Researcher: The target is aspartate-semialdehyde dehydrogenase from Alphaproteobacteria: MRALFILLALALSACSAADLRPADPAPTGLTPDAAGLQPAGTDLRIDFGRAQAGVIETVSRLLGSDPADIGTIEECGAGPVTTAYWDDALMLNFVDGDFRGWALVEPGLTAAGGLEAGTPPPSGVTMTETTLGREFEIDGVWALVEDGGPEITHVWSGIQCFFR

The starting design is a minibinder of 85 residues: QLIFNFDASDVRPGPQGELPVKAEDGRRYYINLSKRKVKNENGETVYEYKAIVAYLDENDELVKVDGSVIVTASEDGTITVTVEQ

How does it sit on the target?

Modeller: All structures and outcomes here are computed predictions, not assay measurements. Binder R12 forms a salt bridge with target D69 and lies over target G71 and I73, while binder P13 rests on target Y85. Binder P15 meets target H154 and F162, and the backbone of binder G17 hydrogen-bonds to that of target C161. Binder Y30, N32, I52 and L62 cover target T131, L132, F163 and R164. Binder lysines add salt bridges: K37 to target D87 and D88, K50 to target E146, and K64 to target D147.

Researcher: What does the binder mutation R12Q do?

Modeller: R12Q is computed to be unfavorable. Glutamine is shorter than arginine and has no charge to pair with target D69, which may matter, but the variant has no reliable placement on the target to inspect.

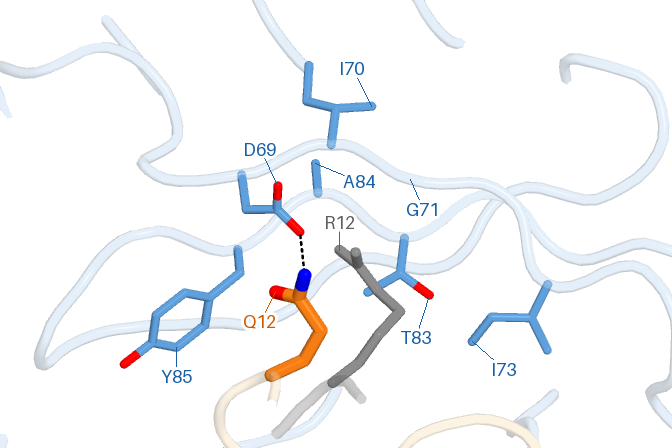
R12Q beside target D69, G71 and I73, with the old side chain gray, the new one orange and target residues blue. Dashes in these pictures mark polar contacts in a single prediction; the text follows the consensus of the predictions, so the two can differ.

Researcher: What about R12H, E18S and L62I together?

Modeller: That combination is also computed to be unfavorable. Besides the arginine, it replaces binder E18, which hydrogen-bonds to the target G77 backbone, and binder L62, which lies against target T131, F163 and R164. The new contacts are uncertain, so this variant cannot apportion the blame.

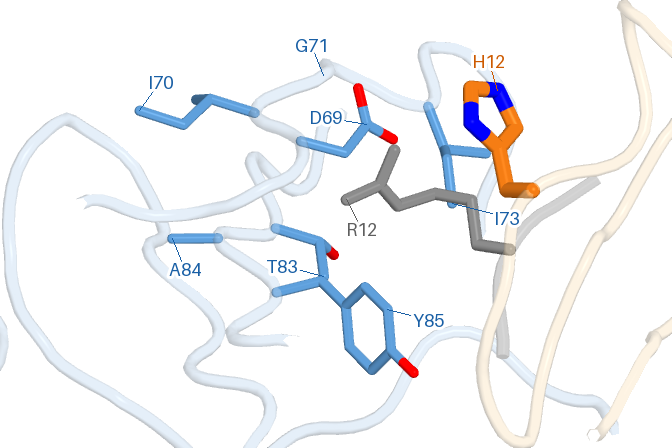
R12H with target D69, I73 and Y85.

Researcher: And R12H alone?

Modeller: Even alone, it is computed to be unfavorable. No dependable arrangement emerges. Histidine, short and mostly neutral, may give up the salt bridge to target D69 without enough nonpolar contact in return.

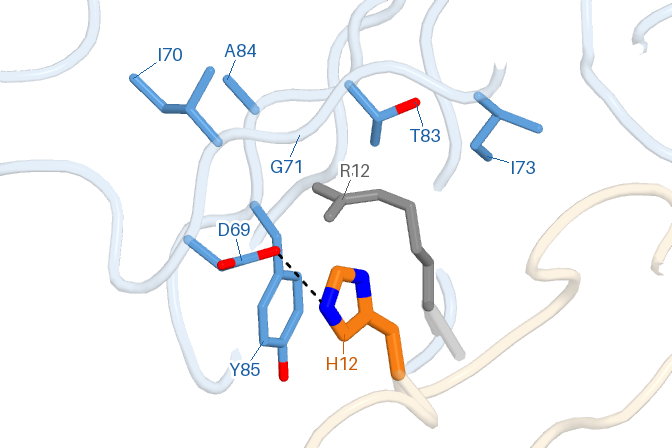
R12H near target D69, G71 and T83.

Researcher: How do N32F, I52L and L62M fare?

Modeller: Together they are computed to be unfavorable. The original residues cover the target surface around T131, L132 and F163. An added ring and reshaped aliphatic chains might fit it poorly, but the complex is too uncertain to show a cause.

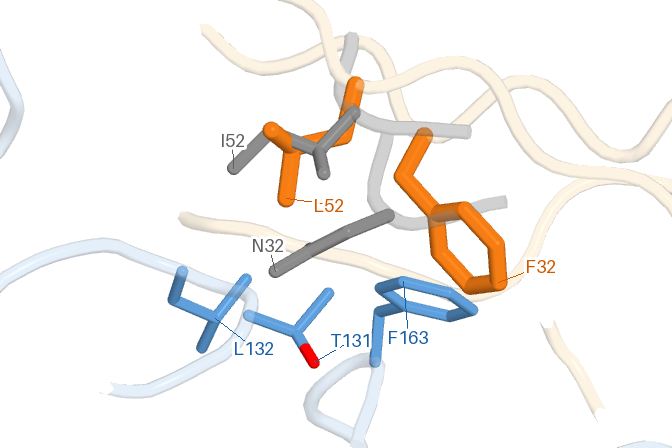
I52L and N32F with target T131, L132 and F163.

Researcher: And P13E with L62I?

Modeller: This pair is computed to be unfavorable, with no trustworthy geometry. Glutamate removes the proline ring that rests on target Y85 and may loosen the binder loop, while isoleucine changes the branching beside target F163. Either could be responsible.

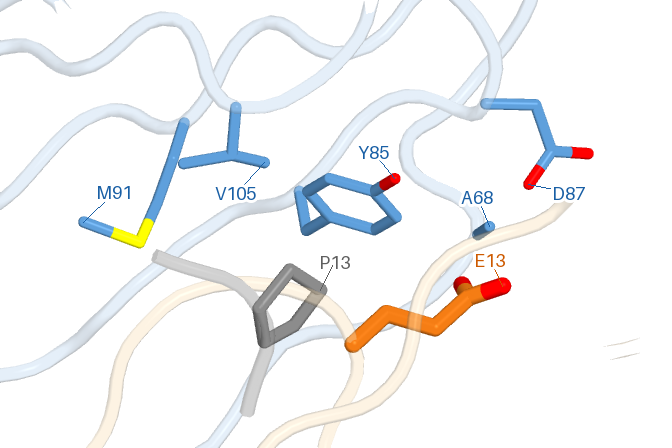
P13E near target Y85, D87 and M91.

Researcher: What happens with G17I and E18A?

Modeller: They are computed to be about neutral, so neither is kept. The backbone hydrogen bond to target C161 passes from binder position 17 to A18, and binder I17 leans on target I73. Binder P15 gains contact with target M91, A103 and V105, but binder N32 leaves target L132 and binder K64 loses its salt bridge. The gains and losses may cancel.

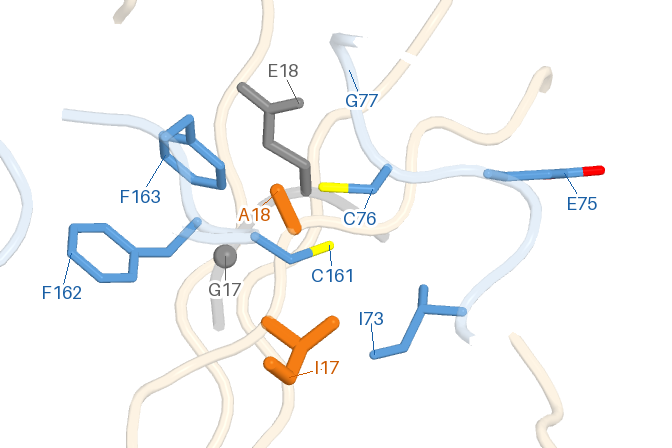
G17I and E18A with target I73, C161, F162 and F163.

Researcher: What about P15V?

Modeller: P15V is computed to be roughly neutral and is not carried forward. Valine, similar in size to proline, touches the same target residues, H154 and F162.

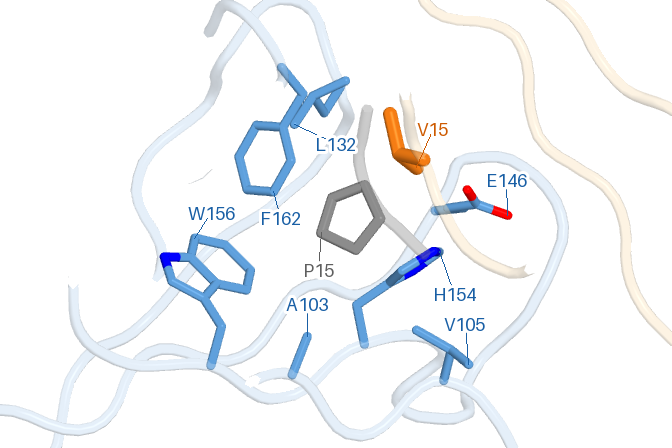
P15V among target L132, H154 and F162.

Researcher: And R12D?

Modeller: Aspartate there is computed to be unfavorable. It would put a negative charge near target D69, where arginine supplies a positive one. Repulsion is plausible, though the binder cannot be placed with confidence.

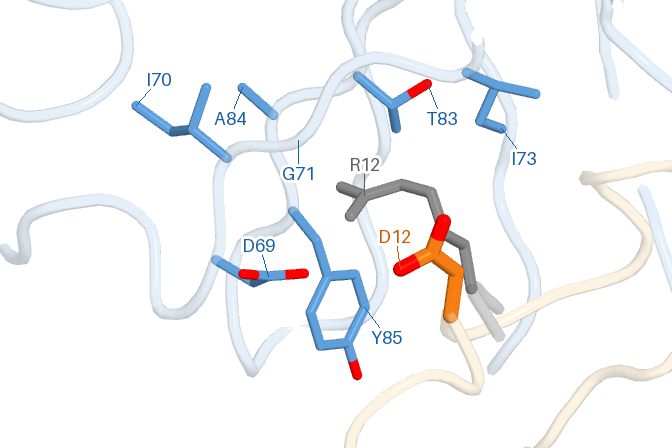
R12D beside target D69, G71 and I73.

Researcher: How does P13R with E18D compare?

Modeller: The variant is computed to be unfavorable. It trades the proline on target Y85 for a flexible, charged chain and shortens the acid that reaches target G77. Its position is unresolved, and the two effects cannot be separated.

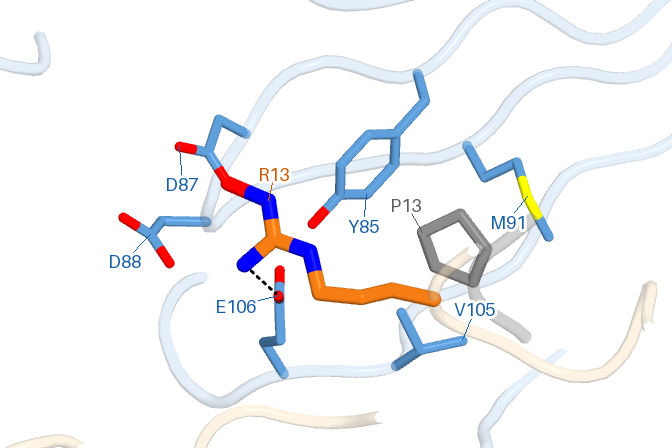
P13R near target Y85, D87 and D88.

Researcher: What does E18Y do?

Modeller: E18Y is computed to be unfavorable. The glutamate lies against target F162 and F163 as well as bonding to target G77. A bulky ring may not fit that space, although there is no credible bound model to confirm it.

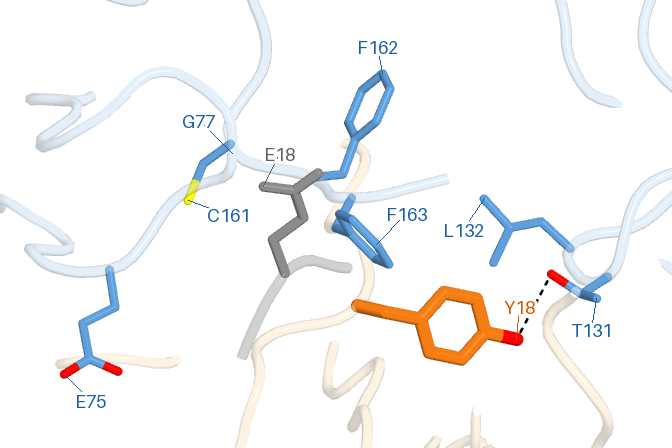
E18Y with target G77, F162 and F163.

Researcher: And P20R with I52M?

Modeller: These are computed to be about neutral and are left behind. Binder P20 only grazes target E75, and arginine finds no lasting partner. Methionine keeps the isoleucine's contact with target T131 but loses target L132.

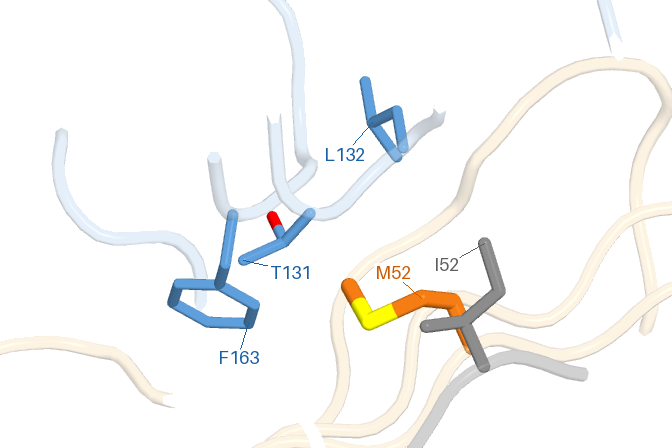
I52M beside target T131, L132 and F163.

Researcher: What about I52H?

Modeller: It too is computed to be essentially neutral, so the starting design remains the best design so far. Histidine still touches target L132 and hydrogen-bonds to target E146 and the target T131 backbone. Those bonds may only repay the cost of taking polar groups out of water.

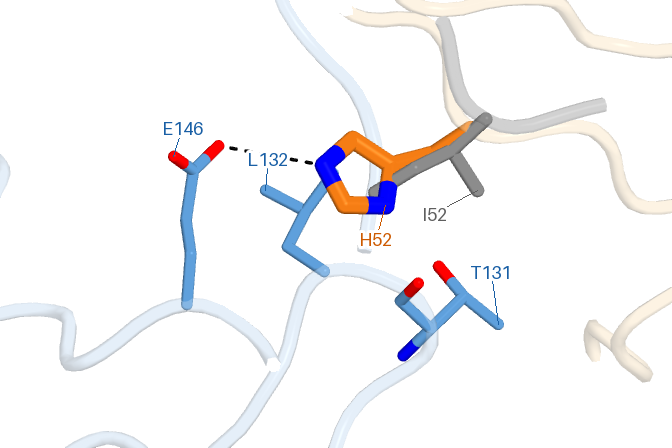
I52H with target T131, L132 and E146.

Researcher: And P15I?

Modeller: P15I is computed to be strongly favorable and gives the best design so far. Isoleucine keeps target H154 and F162 and also reaches target L132, while binder R36 gains contact with target T153. Valine does not reach that leucine, suggesting that isoleucine's extra carbon helps fill a largely hydrophobic site.

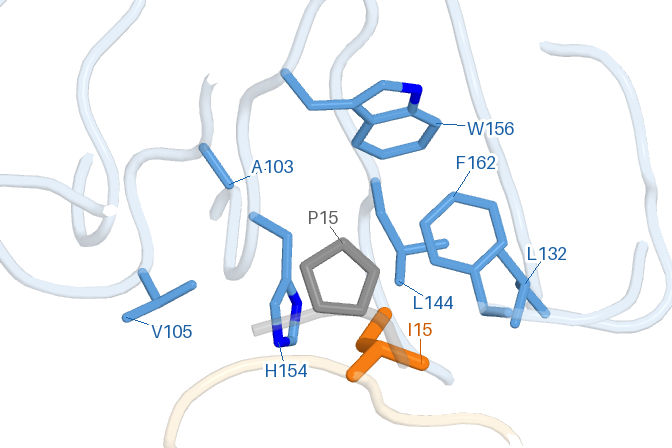
P15I among target L132, H154 and F162.

Researcher: On that design, what do R12I, R36H and K37R do?

Modeller: They are computed to be strongly unfavorable and are dropped. In the P15I design, binder R12 pairs with target D69 and hydrogen-bonds to target T83, binder R36 lies on target T153 and H154, and binder K37 bridges target D87 and D88. All three sites change at once and no reliable placement remains, so no single mutation can be blamed.

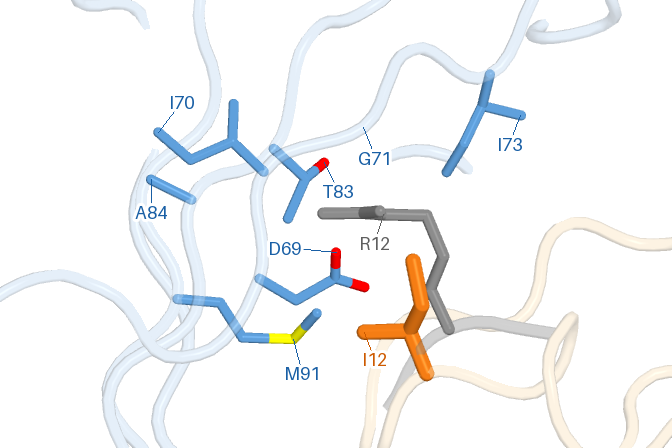
R12I near target D69, I73 and T83.

Researcher: How about E18A with L19A?

Modeller: The pair is computed to be favorable and joins P15I in the best design so far. In this background binder E18 only brushes target F163, as does its replacement, and binder A19 keeps the leucine's contact with target E75. Binder P20 now settles on target F163, while binder R12 loses its hydrogen bond to the target T83 backbone. Smaller side chains may let the loop seat better, but neither mutation is isolated.

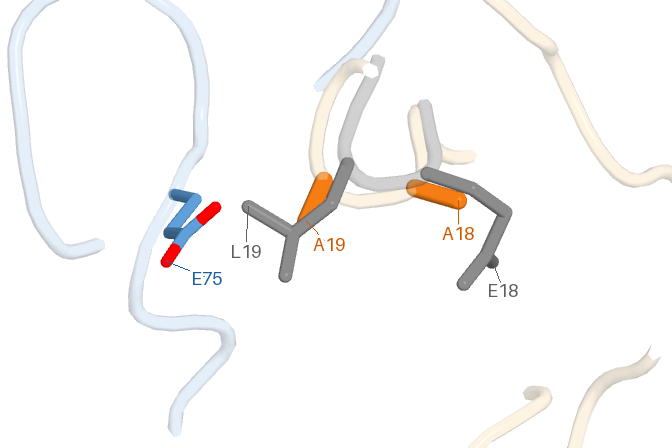
E18A and L19A with target E75.

Researcher: And R12F, R28L and L56R?

Modeller: This set is computed to be favorable, and all three are carried forward. Phenylalanine gives up the salt bridge but spreads across target D69, I70, G71, I73, T83, Y85 and M91. Elsewhere, binder I15 loses target H154 and binder N32 loses target F162. Binder positions 28 and 56 have no persistent target contact before or after. Broad packing by a large nonpolar ring may offer what the other replacements at binder position 12 lack, though R12F never appears alone and the background differs.

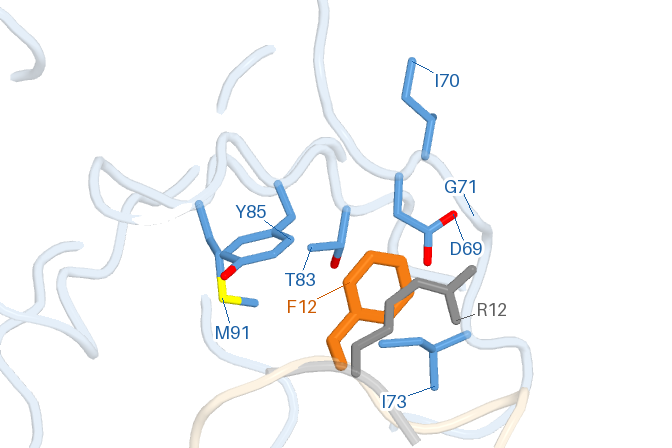
R12F with target D69, I73, Y85 and M91.

Researcher: What does V65P do?

Modeller: V65P is computed to be about neutral and is not kept. Neither side chain at this binder loop position steadily touches the target. Binder I15 regains target H154 and binder N32 regains target F162, without a clear predicted benefit.

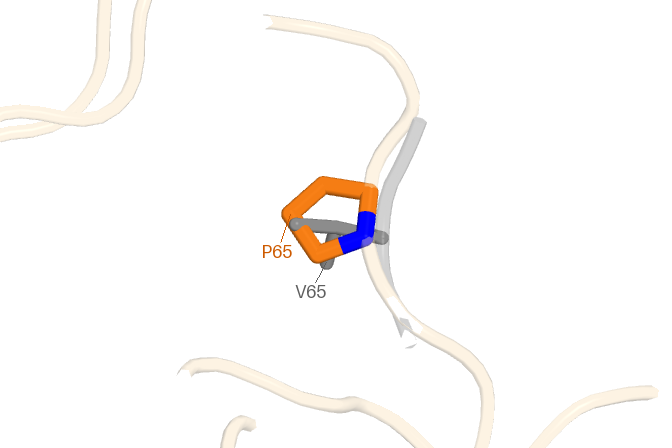
V65P, with no target residue close enough to be drawn.

Researcher: Which design is best overall?

Modeller: The one carrying R12F, P15I, E18A, L19A, R28L and L56R: QLIFNFDASDVFPGIQGAAPVKAEDGRLYYINLSKRKVKNENGETVYEYKAIVAYRDENDELVKVDGSVIVTASEDGTITVTVEQ

Relative to the start, it is computed to be strongly favorable, and its interface is predicted with confidence.

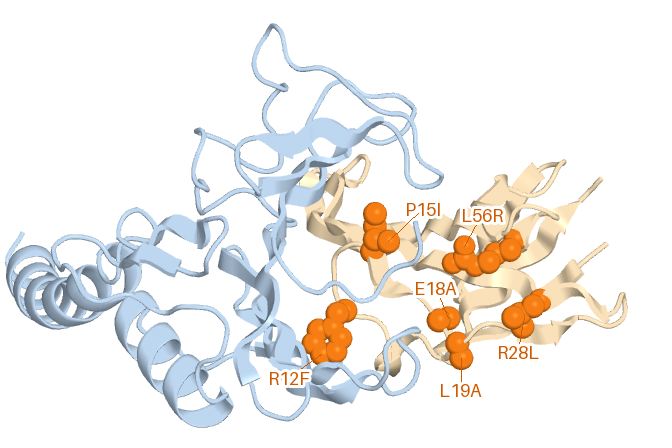
The final complex, with the target pale blue, the binder pale orange and side chains that differ from the start as orange spheres.

Researcher: So what does this target want from a binder?

Modeller: The predictions most clearly favor isoleucine at binder position 15, reaching target L132 and F162. With less certain individual credit, they favor phenylalanine at binder position 12, over target I73, Y85 and M91, and small residues at binder positions 18 and 19.

The favored design also keeps binder P13 on target Y85, the binder G17 backbone bond to target C161, and binder P20, Y30, N32 and L62 around target F163. Positive side chains meet the target's acids: binder R36 pairs with target E146, binder K37 with target D87, D88 and E106, and binder K64 with target D147. Binder position 52 tolerates histidine, though its added hydrogen bonds bring no predicted gain.

In the starting binder, the predictions disfavor glutamine, histidine or aspartate at position 12 and tyrosine at 18. Charged replacements for binder P13 and substitutions at binder L62 also call for caution, although they appear only in combinations.